Target, a DUF1285 domain-containing protein from Alphaproteobacteria: MDSEEYYGIKILKNGTWMYNGSPITRHNLVKLFASVLKKDEAGDYWLITPYEKGRIEVEDVPFTAVELKLESSGKSQQLKFRTNLDDWVAAGRENRIRVVFDAATGEPSPYIMVRDGLEARIVRPVYYELVKIATEDEKDKGLFGVWSAGEFFGIGRAKQ

Starting minibinder: MKVNPDSYIKVLIDFSFDLDAPRAEKYLEDYAKQYFVHMKKLEEGAKKSPENKKFYEDYIKNLKDLFEEDFDMAKLDEAYKKLQ

A model of the two together, with the target as the first chain:
């Protein structure tokens, strides 16, 4: 019933899957493992199949968002992100963008929710694409962000 | 190379790092009974739900990628019969 394994898998910050220090390079194998990846309420990561489960390690978040596509315009605008495993996610109420700023340097760590508590780190070039389309929040002057699916996501602040 | 016949995940990982044609044949000879039971459970499970079917299809696809399209249930059945 509670057969608990440790698979020796670690997902690096750049999205690379390691097995005992060696990269798992076969894309379809990584996609299979990602399809059974779960995050529990304690923040621990597991591969859970119909037949077994086992613990894995994740340095930051399990995915990276490596491409941005804008669709529509105005109030109908949708920001869609492609992950390193070729899934597309539309930013919105259920798939929120969040940005964490380093207290000492101000460096942003941007993320998007992919599914079920599993997030993607938005890579720096894609973050800069968001900055290029950012607008100032009407209610919180100095806050700059992006609109998608009728939701506003703050991504940075102007100096005050 | 150490294969854990009770873990579908570890079998794929182990094959992905060390598999070649002579080693694949040796594993089938050494572990054919365990692999036969293993793959039959996946095949039967695939009939029970769309989730199990998806896992089975992806698992088989990964085995075919690793064996360069030589793997199928007929080869496994044949290896198992050699143990009789």
């Amino acid at each position: 019933m509670d057969s608990e394994e440790y698979y020796g898998i670690k997902i690096l910050k750049n999205g690379t899957w390691m097995y005992n220090g060696s990269p798992i390079t076969r894309h379809n194998l990584v996609k299979l493992f990602a399809s059974v990846l779960k995050k529990d309420e304690a923040g621990d990561y597991w591969l859970i199949t119909p037949y077994e489960k086992g613990r894995i390690e994740v340095e930051d978040v399990p995915f990276t968002a490596v491409e941005l596509k804008l669709e529509s315009s105005g109030k109908s605008q949708q920001l869609k992100f492609r992950t390193n495993l070729d899934d597309w996610v539309a930013a919105g109420r259920e798939n929120r963008i969040r940005v964490v700023f380093d207290a000492a340097t101000g460096e942003p760590s941007p993320y998007i929710m992919v599914r079920d508590g599993l997030e993607a780190r938005i890579v720096r070039p894609v973050y800069y694409e968001l900055v290029k389309i950012a607008t100032e929040d009407e209610k919180d002057k100095g806050l700059f962000g992006v609109w998608s699916a009728g939701e506003f996501f703050g991504i940075g602040r102007a100096k005050q | 190379m150490k294969v854990n016949p009770d873990s579908y995940i570890k079998v794929l990982i182990d094959f992905s790092f060390d598999l070649d044609a002579p080693r694949a044949e040796k594993y089938l000879e050494d572990y054919a009974k365990q692999y036969f039971v293993h793959m039959k459970k996946l095949e039967e499970g695939a009939k029970k739900s769309p989730e199990n079917k998806k896992f089975y299809e992806d698992y088989i696809k990964n085995l075919k990628d690793l064996f360069e399209e030589d793997f199928d249930m007929a080869k496994l059945d044949e290896a198992y019969k050699k143990l009789q």

All structures and binding effects described here are predicted by computation, and none has been measured in a laboratory.

## Variant 1: I9V

What happens when I9V shortens a side chain in the binder's first helix?

Result: The variant scores below the starting design, which remains the reference. Binder Ile9 rests against target Tyr7, Phe33, Thr49 and Glu52, whereas valine no longer reaches Thr49. Contacts also rearrange along the binder's third helix, so the cost may not be purely local.

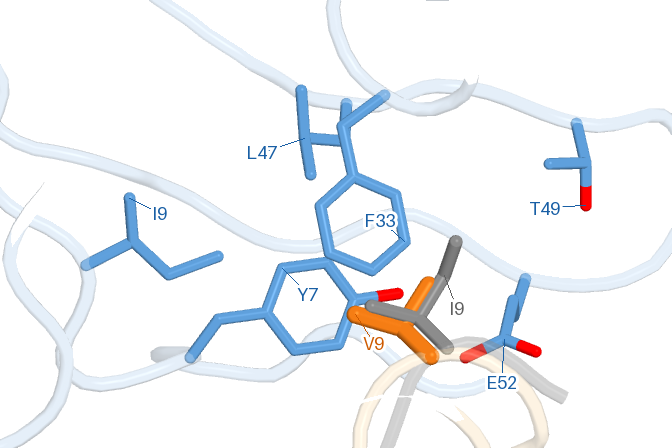
The I9V site, with the old side chain in gray, the new one in orange, and target Tyr7, Ile9, Phe33, Leu47, Thr49 and Glu52 in blue. These views use one predicted model apiece and draw its polar contacts as dashes; the description keeps to bonds found in a majority of the models.

## Variant 2: F17W

How does a larger aromatic ring, F17W, fare in the first helix?

Result: It scores below the reference. Binder Phe17 lies against target Tyr19, Ser22 and Ile24. With tryptophan, the complex cannot be modelled reliably, so a poor fit for the larger ring is only an inference.

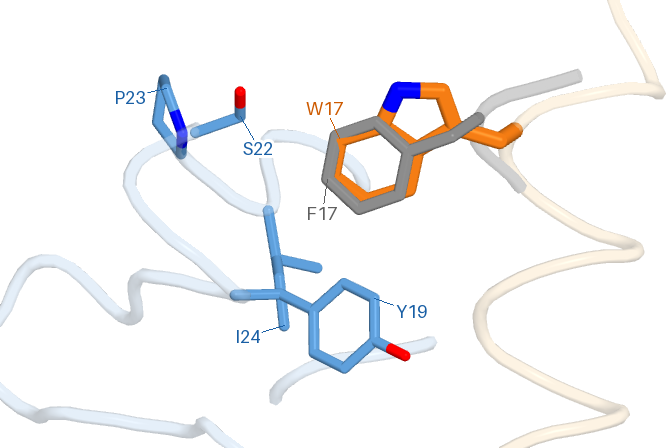
F17W beside target Tyr19, Ser22, Pro23 and Ile24.

## Variant 3: D58L

What follows when D58L replaces a third-helix acid with a hydrophobic residue?

Result: The variant scores about level with the reference and is not kept. Both aspartate and leucine touch target Leu32, while binder Ile9 loses target Thr49 in the variant. A more hydrophobic partner for Leu32 apparently brings no net benefit here.

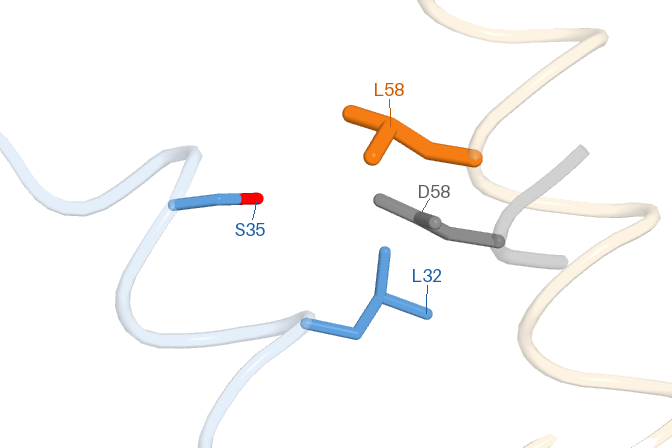
D58L with target Leu32 and Ser35.

## Variant 4: E69K

What does the charge reversal E69K do in the third helix?

Result: It scores far above the reference and takes its place. Binder Glu69 has no lasting target contact, and lysine only grazes target Asn28. The binder shifts, however, bringing its Leu12, Ile13 and Leu19 against target Phe33, Ile24 and Arg26, respectively. Binder Tyr8 and Phe55 leave target Tyr51, and binder Asn52 leaves target Pro50. The new charge may favor this placement, but lysine's own contact does not explain so large a gain.

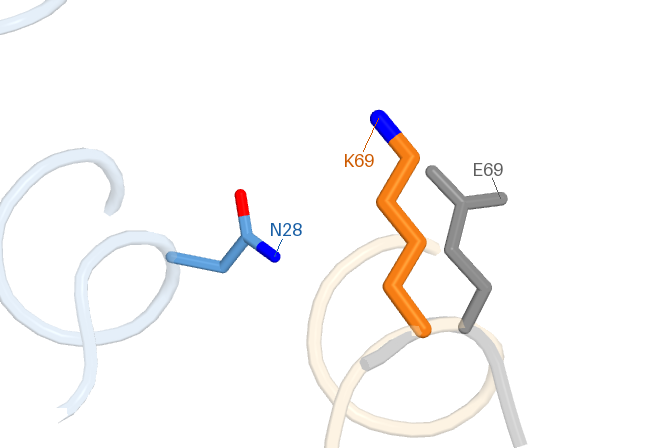
E69K near target Asn28, with the old binder laid onto the new pose.

## Variant 5: I13Y

With Lys69 now in the binder, what is the effect of I13Y in the first helix?

Result: This substitution scores far below the reference. Binder Ile13 sits in a hydrophobic cluster of target Ile9, Tyr19, Ile24 and Phe33. Tyrosine yields no trustworthy placement, plausibly because its long ring and polar tip do not fit there.

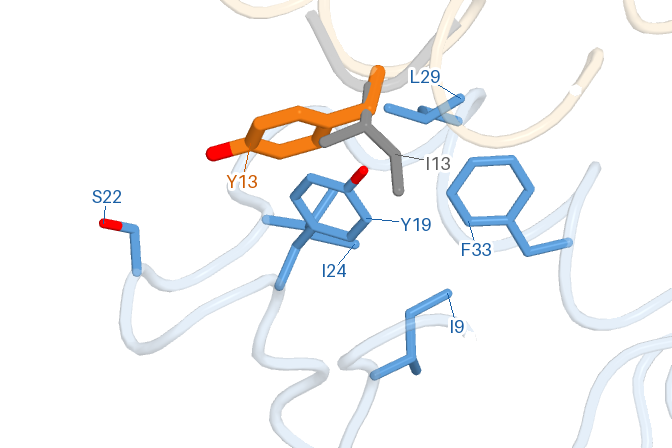
I13Y among target Ile9, Tyr19, Ser22, Ile24, Leu29 and Phe33.

## Variant 6: I13V

How does the same position respond to a smaller residue, I13V?

Result: The two designs score about the same, and binder Ile13 stays. Valine keeps target Tyr19, Ile24 and Phe33 but loses target Ile9. Taken with tyrosine, this suggests that the site suits a compact aliphatic side chain.

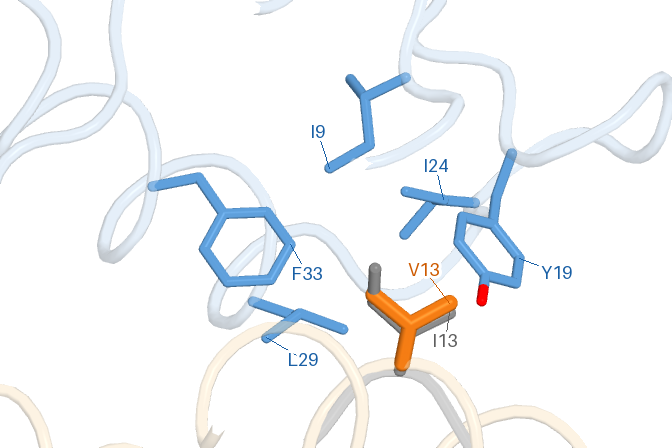
I13V among target Ile9, Tyr19, Ile24, Leu29 and Phe33.

## Variant 7: L12H

What happens when L12H places histidine in the first helix?

Result: The design scores far below the reference. Binder Leu12 nestles against target Leu29 and Phe33, while the histidine variant has no dependable modelled position. Those nonpolar side chains offer no hydrogen-bond partners, which probably disfavors a polar ring.

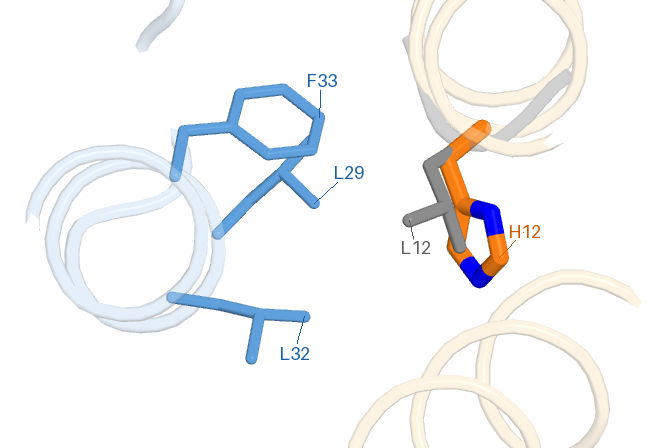
L12H facing target Leu29, Leu32 and Phe33.

## Variant 8: Y59E

How does Y59E, exchanging an aromatic residue for an acid in the third helix, compare?

Result: Glutamate scores far below tyrosine. In the reference, binder Tyr59 covers target Leu32, Val36, Thr49 and Pro50. The variant's placement is uncertain, but a carboxylate would probably cover this largely nonpolar patch poorly and be costly to bury.

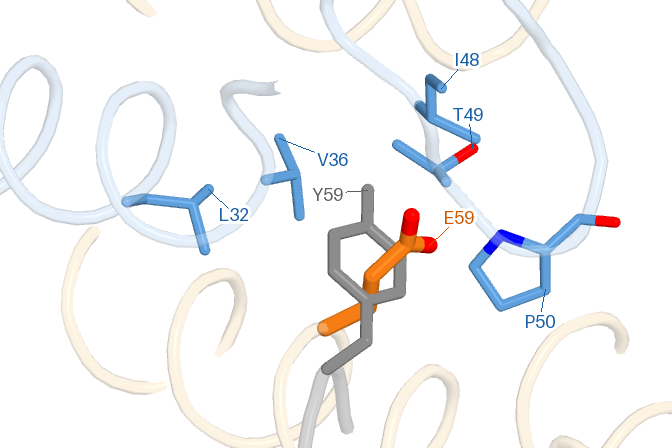
Y59E laid onto the earlier design's pose, with target Leu32, Val36, Ile48, Thr49 and Pro50.

## Variant 9: A46S

What does adding a hydroxyl through A46S do in the second helix?

Result: It scores on a par with the reference, which stands. Neither alanine nor serine consistently touches the target, which may explain the tolerance. Binder Phe17 loses target Ser22, and a backbone hydrogen bond between binder Asp70 and target Arg26 disappears, without evident cost.

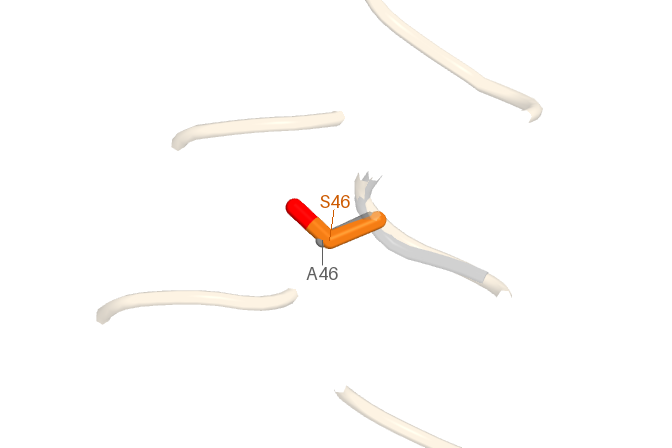
A46S, with no target residue close enough to draw.

## Variant 10: S7Y

What comes of S7Y, in the loop before the first helix?

Result: The variant scores below the reference. Binder Ser7 hydrogen-bonds to target Glu52, whereas tyrosine leans on target Glu5 instead. Binder Phe17 also loses target Ile24. The new packing seems a poor trade for serine's well-placed hydroxyl.

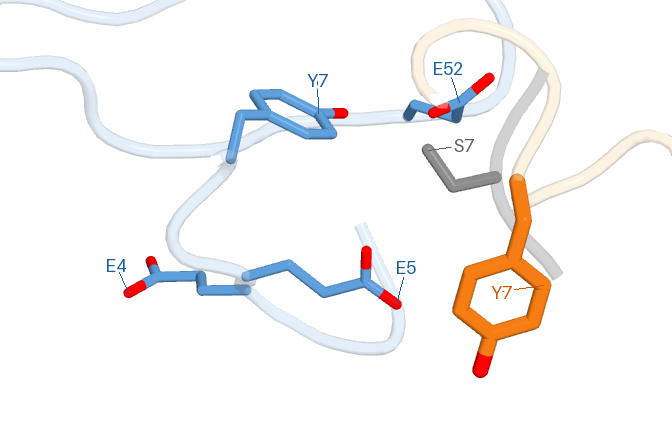
S7Y near target Glu4, Glu5, Tyr7 and Glu52.

## Variant 11: L66F

How does an aromatic ring, L66F, fare in the third helix?

Result: Scoring above the reference, this variant replaces it, so L66F joins E69K. Both leucine and phenylalanine contact target Asn28 and Leu29. Elsewhere, binder Asp20 gains a hydrogen bond to target Thr25, and binder Asp70 trades a backbone hydrogen bond with target Arg26 for packing and a salt bridge. Binder Phe17 loses target Pro23. The ring may help indirectly, by settling the nearby polar contacts.

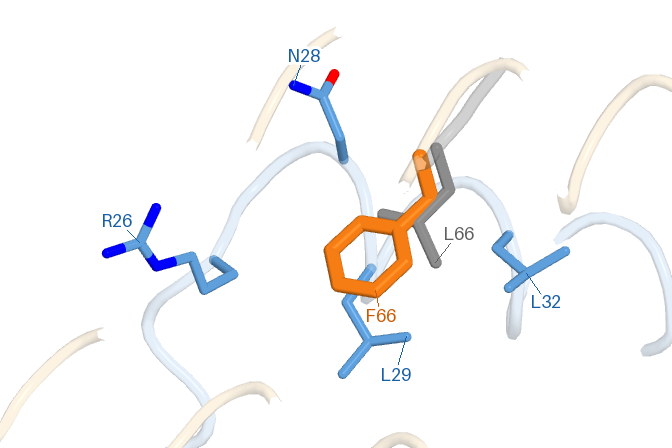
L66F beside target Arg26, Asn28, Leu29 and Leu32.

## Variant 12: K69L

What happens when K69L removes a positive charge from the third helix?

Result: It scores far below the new reference. Binder Lys69 now rests on target Asn28, which leucine only brushes. Binder Ser16 loses target Arg26, and binder Asp20 loses its bonds to target Thr25 and Arg26, although binder Phe17 and Phe66 gain target Pro23 and Arg26, respectively. Since leucine and glutamate both trail lysine, its charge or reach probably matters, beyond simply removing an acid.

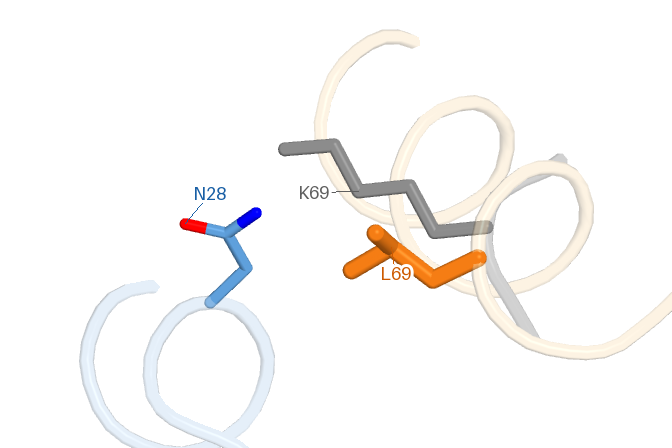
K69L near target Asn28, with the old binder laid onto the new pose.

## Variant 13: Y8F

What is the effect of deleting a first-helix hydroxyl with Y8F?

Result: The variant scores roughly even with the reference, and binder Tyr8 is retained. Either residue makes a backbone hydrogen bond with target Glu52, so the hydroxyl appears dispensable. Binder Ile13 loses target Ile24 with no clear penalty.

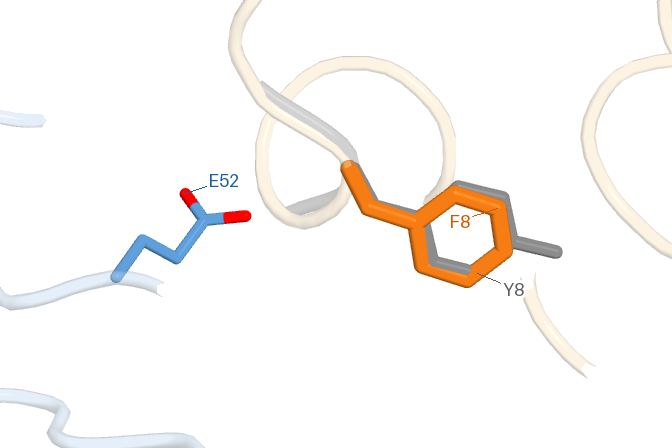
Y8F with target Glu52.

## Variant 14: Y59R

How does a positive charge, Y59R, compare with the third-helix tyrosine?

Result: Arginine scores far below the reference. No reliable complex emerges to show what replaces binder Tyr59 against target Leu32, Val36, Thr49 and Pro50. Both charges fare badly, suggesting that this patch prefers an uncharged ring.

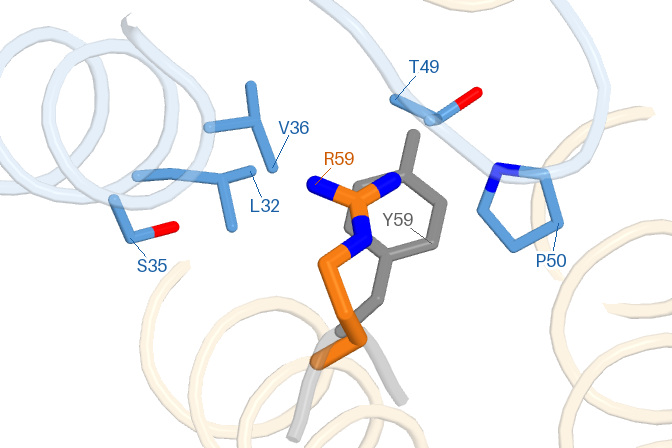
Y59R with target Leu32, Ser35, Val36, Thr49 and Pro50.

## Variant 15: D70Q

What follows when D70Q swaps a third-helix acid for a longer, neutral amide?

Result: The design scores below the reference. Binder Asp70 lies against target Arg26 and Asn28, forming a salt bridge with the former and a hydrogen bond with the latter. Glutamine offers only a hydrogen bond to Arg26, and binder Leu12 and Tyr59 lose target Leu29 and Leu32, respectively. Losing the charge pair likely contributes to the decline.

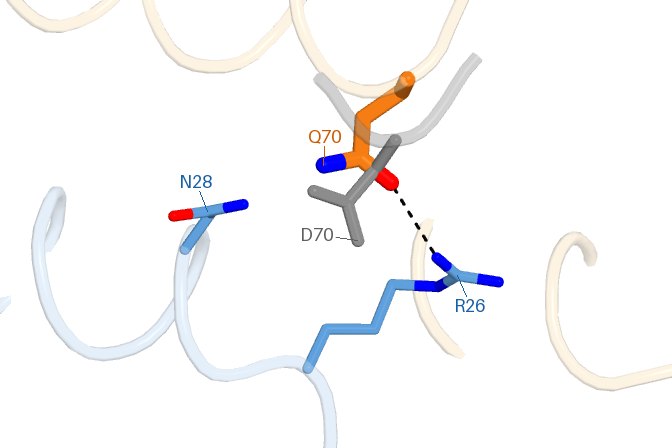
D70Q beside target Arg26 and Asn28.

## The overall best design

The design carrying E69K and L66F scores far above the start and has a confidently predicted interface.

Final sequence: MKVNPDSYIKVLIDFSFDLDAPRAEKYLEDYAKQYFVHMKKLEEGAKKSPENKKFYEDYIKNLKDFFEKDFDMAKLDEAYKKLQ

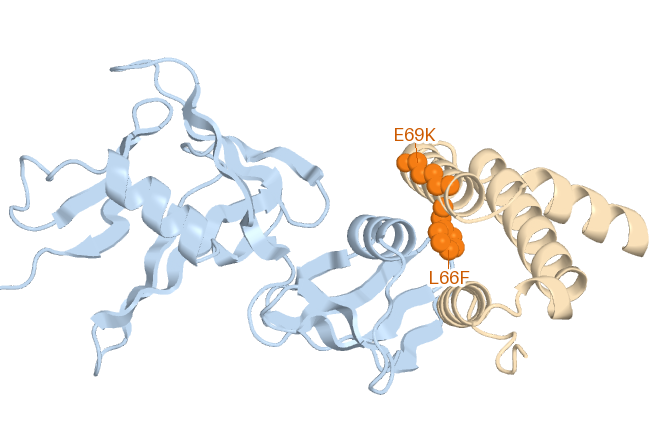
The final complex, with the target in pale blue, the binder in pale orange, and the E69K and L66F side chains as orange spheres.

## What this target wants

The predictions favor a hydrophobic face on the binder's first helix: Ile9 and Leu12 against target Phe33, isoleucine or valine at position 13, and Phe17 beside target Tyr19 and Ile24. On the third helix, they favor binder Tyr59 over the target's Leu32–Val36–Pro50 patch and binder Phe66 against target Asn28 and Leu29.

Around this core, they favor binder Ser7 hydrogen-bonding to target Glu52, binder Asp70 pairing with target Arg26, and binder Lys69 beside target Asn28. Binder Lys10 and Asp20 form modelled salt bridges with target Glu5 and Arg26, respectively, although no substitution tests them.

Binder positions 8, 46 and 58 tolerate the substitutions tried. The predictions argue against larger rings at 13 or 17, tyrosine at 7, valine at 9, histidine at 12, either charge at 59, and removal of the charges at 69 and 70.